Engineer: The target is antibiotic biosynthesis monooxygenase from Mycolicibacterium hodleri: MSTMPGTAPITVINVFAVAAEHAENFQRMWTQCLEILRTATGFVDSHLHSSLDPTVRFRFVNVAHWDTEAHWHFAVNLPELVALIATVPYEQNPASYGVAAGWPPPNS

The starting minibinder is: DDDEELEELWRLFIEFQKAFRRFVKKAVRRYLRSGDGEDSEEIRELLARVMKRYRRYLRRVARRFERALERRERRRRR

Here is the predicted structure of the unmutated complex.
């Protein structure tokens, strides 16, 4: 059940099970998505990580940072992005995270 | 009250965006399957109309949320 979002910065993580034969097409699609997202209000940065082990299930992991959860939600619902994602078969199950623990300890 | 109105607006946005994404996904996939025909043209025109109206809606909702969040932050300052 969705609740009203807070104003704290968030981390968005998305994992992709992409076969090797589709990896190049996937990266092209991701780059197109980035061109839309990087101009959106509240965008901080986004990095697509490629697996160094070719046998893993999740070939790509995207880690992105946004000023707030609301900014992220508005950006991923831009009509241009929704239409672009609809043209490809890659599963899109991103979620937002805050830091729960870490070293150095998270700031208060 | 502003906080109750904002929470309801957020709830409505979340539900509406789910429906919007489902609609666009189905429409685009049908367009890609149909090839070049009258059905393809009708789907494309419908998508353009829906996308234009949704873009306008999204801008209004985003602006309202940004103002409300700024007001909440100001109330927390001393």
């Amino acid at each position: 059940m969705s609740t009203m979002p807070g104003t704290a910065p968030i981390t968005v993580i998305n994992v992709f099970a992409v076969a090797a034969e589709h990896a190049e097409n996937f990266q092209r699609m991701w780059t197109q998505c980035l061109e839309i997202l990087r101009t959106a209000t509240g965008f901080v940065d986004s990095h697509l990580h490629s697996s160094l082990d070719p046998t893993v299930r999740f070939r790509f992991v995207n880690v992105a940072h946004w000023d707030t959860e609301a900014h992220w939600h508005f950006a991923v619902n831009l009509p241009e992005l929704v239409a672009l994602i609809a043209t490809v078969p890659y599963e899109q199950n991103p979620a937002s995270y805050g830091v729960a623990a870490g070293w150095p300890p998270p700031n208060s | 009250d502003d906080d109750e109105e904002l929470e309801e607006l957020w709830r409505l946005f979340i539900e509406f965006q789910k429906a919007f994404r489902r609609f666009v996904k189905k429409a685009v996939r049908r367009y890609l399957r149909s090839g070049d025909g009258e059905d393809s043209e009708e789907i494309r025109e419908l998508l353009a109309r829906v996308m234009k109206r949704y873009r306008r809606y999204l801008r209004r909702v985003a602006r309202r949320f940004e103002r409300a969040l700024e007001r909440r932050e100001r109330r927390r300052r001393r």

Analyst: All structures and binding outcomes here are computed predictions, not measurements.

Engineer: Binder residues R21, V28 and F65 have no reliable contacts, since the starting pose is uncertain. Could you check whether R21I, V28Q and F65H give the target a stronger partner?

Analyst: No, a weaker one is predicted. This candidate's placement is also uncertain, so contacts cannot explain the loss.

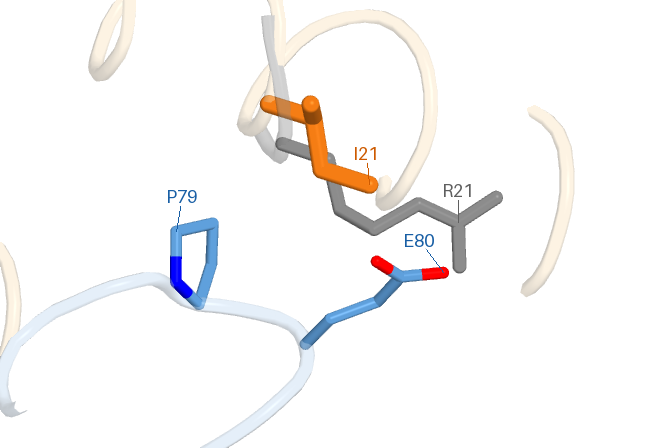
R21I near target P79 and E80, with the old binder overlaid on the new pose, the old side chain gray, the new orange and target residues blue. Throughout, dashed lines are the polar contacts of just the one model drawn; the text follows the consensus of the predictions, so the two can differ.

Engineer: Binder E7, F13 and E66 also lack clear partners. If the running best acquires E7N, F13T and E66D, which way does binding move?

Analyst: Probably nowhere; predicted binding stays flat. No dependable pose emerges, and the edits are dropped.

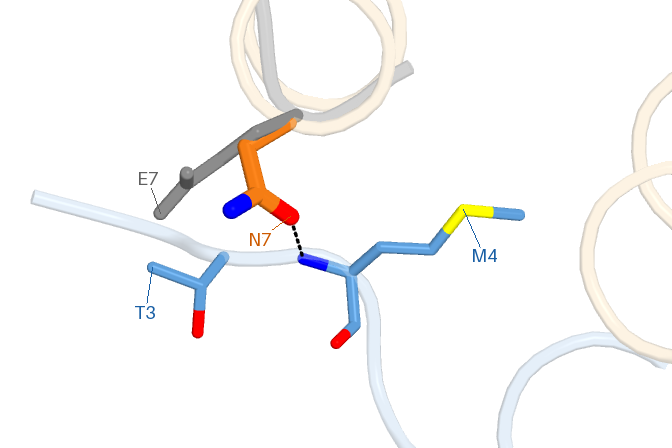
E7N beside target T3 and M4.

Engineer: Is L32Q, at a first-helix position with no established contact, predicted to strengthen or weaken binding?

Analyst: Neither; it stays about the same. The glutamine hydrogen-bonds to the backbone of target T87, apparently to little benefit, so leucine stays.

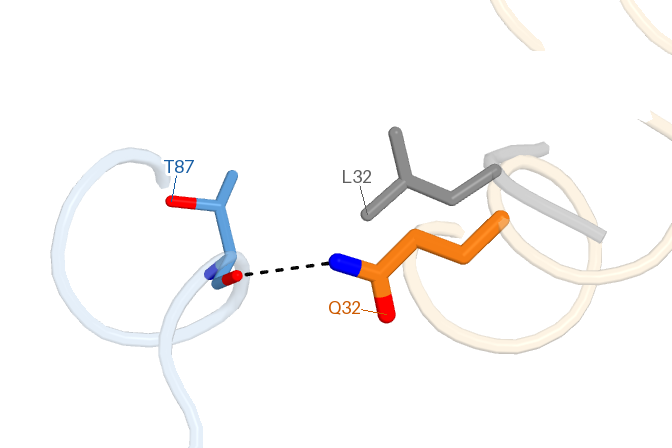
L32Q beside target T87.

Engineer: Suppose W10T replaces the first helix's tryptophan, whose partners are unclear. Does the binder become poorer?

Analyst: Yes, a poorer one is expected. Threonine offers much less nonpolar surface to bury, which may matter, but the pose remains unresolved.

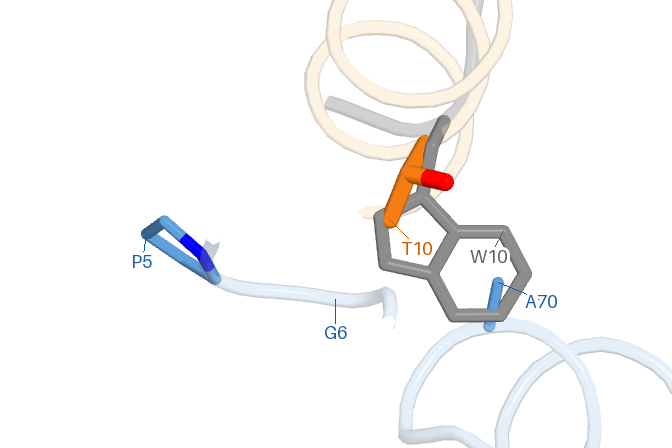
W10T near target P5, G6 and A70, with the old binder overlaid on the new pose.

Engineer: Binder K25, R55 and A62 cannot be placed reliably against the target. Do K25W, R55M and A62F make a stronger partner?

Analyst: No, a weaker one, by prediction. Both helices become more hydrophobic without settling into a pose, and no single edit can be blamed.

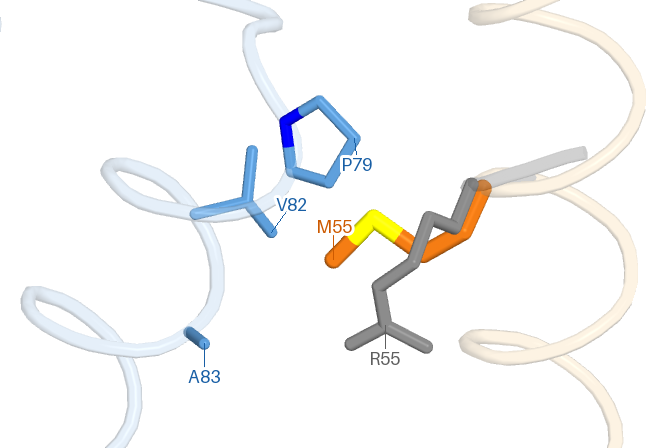
R55M near target P79, V82 and A83, with the old binder overlaid on the new pose.

Engineer: Where does binding move with E7L, L58M and R72L, again at positions without defined contacts?

Analyst: Downward, the prediction says. Two charged side chains become leucines, but the uncertain placement leaves the cause open.

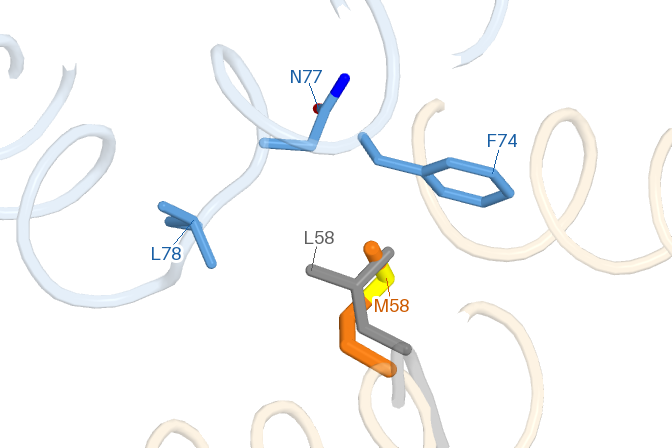
L58M beside target F74, N77 and L78.

Engineer: Binder R76, near the second helix's end, has no clear partner. Does R76Y strengthen or weaken binding?

Analyst: Neither; predicted binding is about level. The tyrosine finds no dependable contact and is not kept.

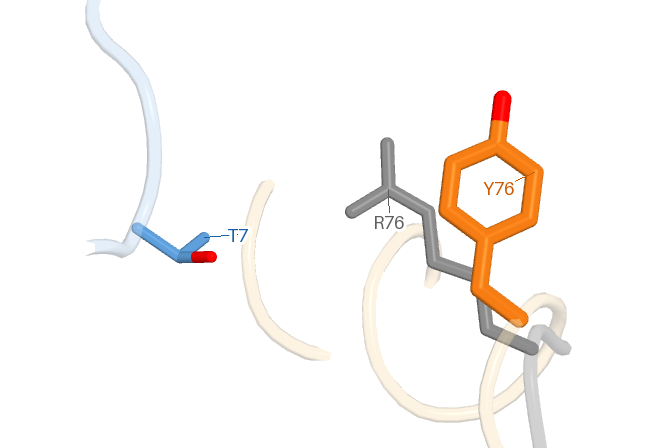
R76Y beside target T7.

Engineer: Suppose R21P is present, replacing an arginine whose contacts are unresolved. Is the binder poorer?

Analyst: Yes, it is predicted to be. The pose is still unclear, but proline lacks the backbone hydrogen that a helix uses for bonding and may disturb the first helix.

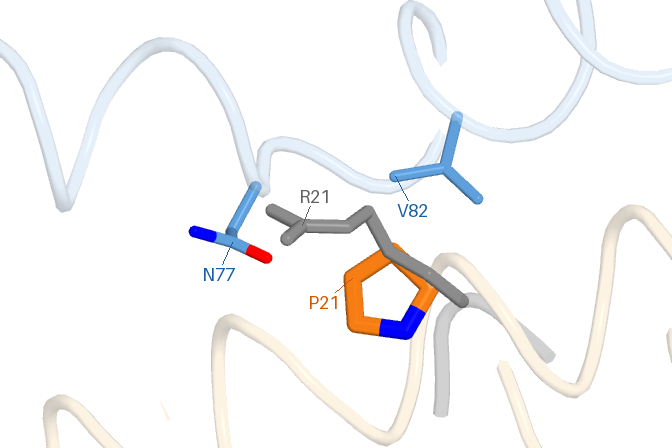
R21P beside target N77 and V82.

Engineer: Binder L58, in the second helix, has no settled contacts. Could you check whether L58H makes a stronger partner than the running best, still the starting design?

Analyst: Yes, a stronger partner is predicted, and it becomes the running best. The histidine hydrogen-bonds to the backbone of target F74 and rests against F74, N77 and L78. Its ring combines packing with a directional bond that leucine and methionine cannot offer, which may anchor the pose.

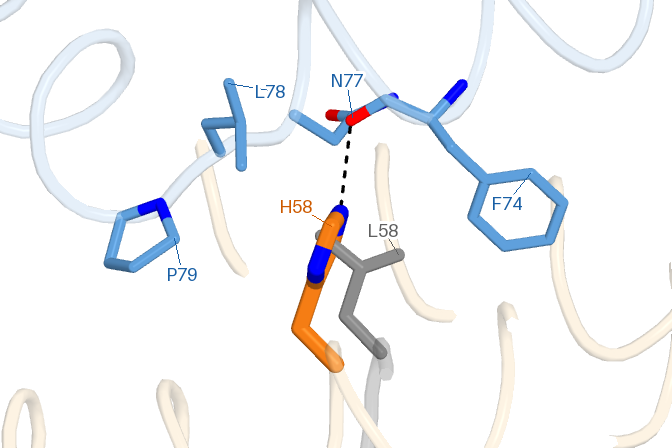
L58H beside target F74, N77, L78 and P79.

Engineer: Further along that helix, E66 makes no consistent target contact. If the running best acquires E66F, which way does binding go?

Analyst: Upward, by prediction, so the edit is carried forward. The phenylalanine lies against target A70, H71 and F74, a patch that probably suits an aromatic ring better than a charge. Elsewhere, binder F20 and M51 gain contacts with target P79 and A83 respectively, while binder E7 and I14 lose theirs with target M4 and H73.

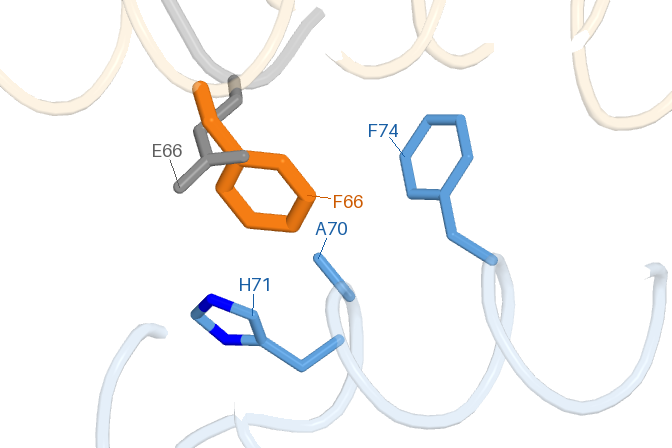
E66F beside target A70, H71 and F74.

Engineer: Binder Y54 hydrogen-bonds to the backbone of target N77 and touches P79. Is Y54H predicted to strengthen or weaken binding?

Analyst: Neither, and tyrosine stays. Histidine keeps the contact with target P79 but loses the hydrogen bond, suggesting that this bond adds little.

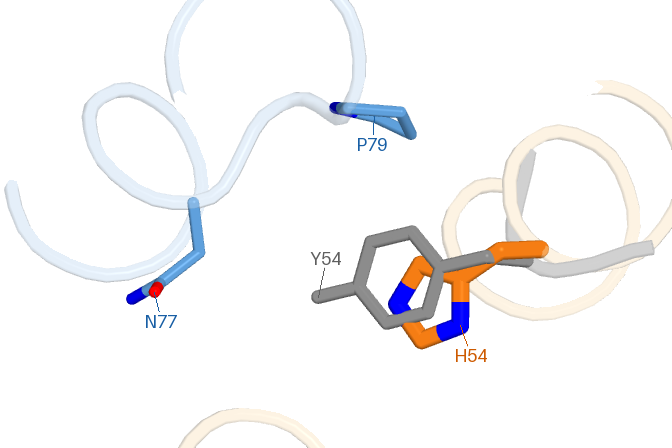
Y54H beside target N77 and P79.

Engineer: Binder I14 touches target S2, and binder E73 grazes target T7. Binder R55 leans on target P79 and forms a salt bridge with E80. Would I14V, R55Y and E73D make the binder poorer?

Analyst: Yes, poorer binding is expected. The shorter V14 and D73 hold no lasting target contact, while Y55 still meets target P79 but loses the salt bridge. That lost charge pairing is a plausible cause, though no candidate isolates it.

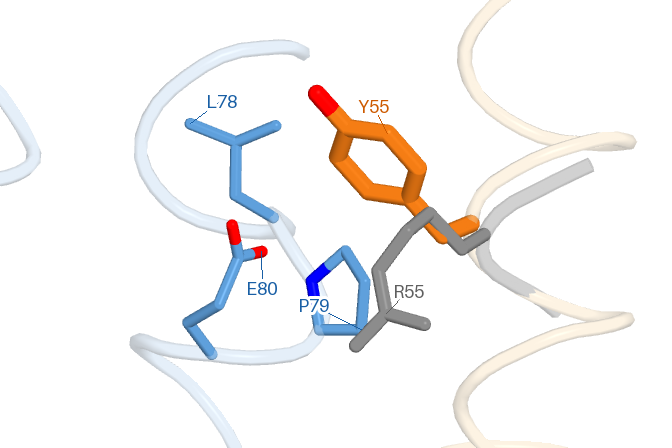
R55Y beside target L78, P79 and E80.

Engineer: Binder Q17 contacts target N77, binder F65 contacts target A70 and F74, and binder R30 has no regular partner. Do Q17A, R30M and F65Y give the target a stronger partner?

Analyst: Yes, a stronger one is predicted, and all three join the running best. A17 and Y65 keep the same neighbors, and M30 stays out of steady contact. Binder E7 regains target M4, while binder W10 loses M4 and binder H58 loses target N77. Alanine may stabilize the first helix, but the contacts neither explain the gain nor single out an edit.

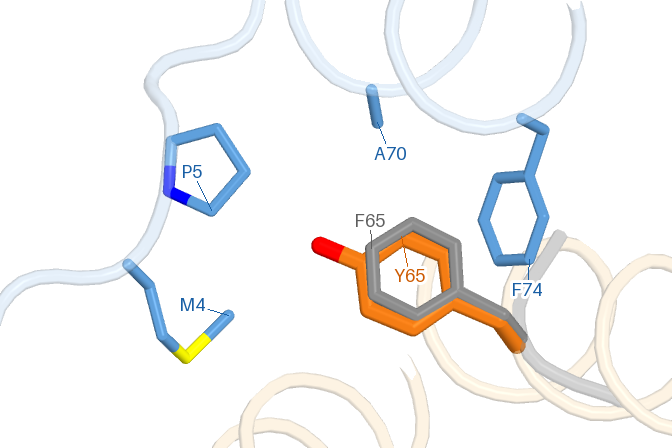
F65Y beside target M4, P5, A70 and F74.

Engineer: Binder A62 sits against target F74. With A62P, which direction does binding move?

Analyst: Sharply downward in the prediction, and the pose becomes unreliable. Proline probably distorts the second helix between binder H58 and F66, the stretch that holds target F74.

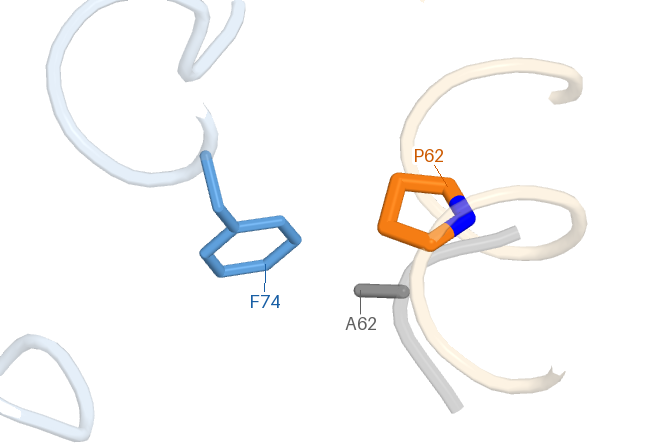
A62P beside target F74.

Engineer: Binder E7 touches target M4, binder E38 has no stable contact, and binder A62 meets target F74. Do E7R, E38R and A62P together strengthen or weaken binding?

Analyst: They are predicted to weaken it greatly. R7 and P62 keep those partners, and R38 gains none. Binder Y54 and H58 add contacts with target N77, including a hydrogen bond from H58 to its backbone. However, binder F13 and F20 lose target H73 and P79 respectively, and binder R55 loses its salt bridge. Proline is the likeliest cause, since it does similar harm alone.

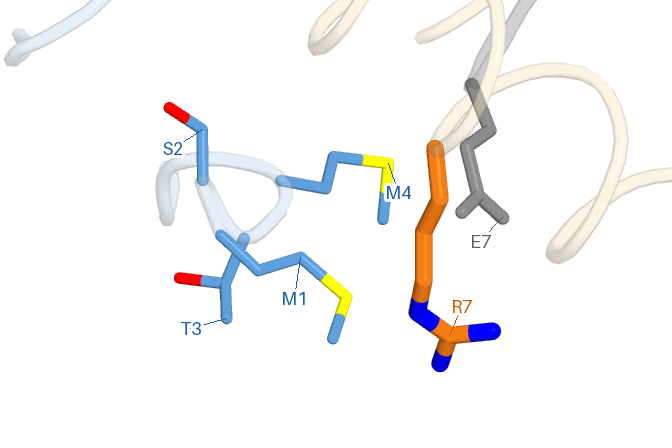
E7R beside target M1, S2, T3 and M4.

Engineer: Binder L32 has no persistent target contact. Suppose L32K is present. Is the binder poorer?

Analyst: No, it is predicted to be about as good, and leucine stays. Like glutamine earlier, lysine hydrogen-bonds to the backbone of target T87. A bond at the interface's edge may merely replace one with water.

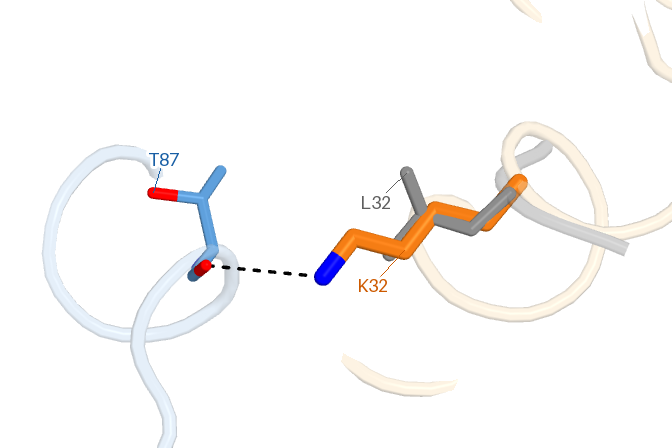
L32K beside target T87.

Engineer: Which design is best overall?

Analyst: The one carrying Q17A, R30M, L58H, F65Y and E66F, predicted to bind far better than the start, with a well-defined interface: DDDEELEELWRLFIEFAKAFRRFVKKAVRMYLRSGDGEDSEEIRELLARVMKRYRRYHRRVARRYFRALERRERRRRR

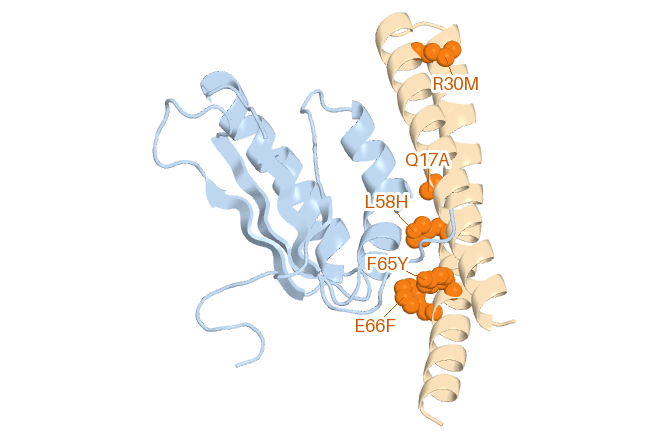
The whole final complex, with the target pale blue, the binder pale orange and side chains that differ from the start as orange spheres.

Engineer: What does this target want from a binder?

Analyst: The predictions favor two intact helices enclosing target F74. The best-supported choices are histidine at binder position 58, bonding to the F74 backbone, and phenylalanine at 66, covering target A70, H71 and F74. The binder's aromatic W10, F13 and Y65 and small V61 and A62 complete that enclosure.

Nearby, binder F20, M51 and Y54 give target P79 nonpolar surface, although histidine serves about as well at 54. Binder R21 hydrogen-bonds to target N77, and binder R55 supplies a positive charge for target E80.

Extra hydrogen bonds to target T87 bring no predicted gain. The predictions favor keeping the binder's bulky W10 and, less certainly, its R55 salt bridge, and avoiding proline at helical positions 21 and especially 62.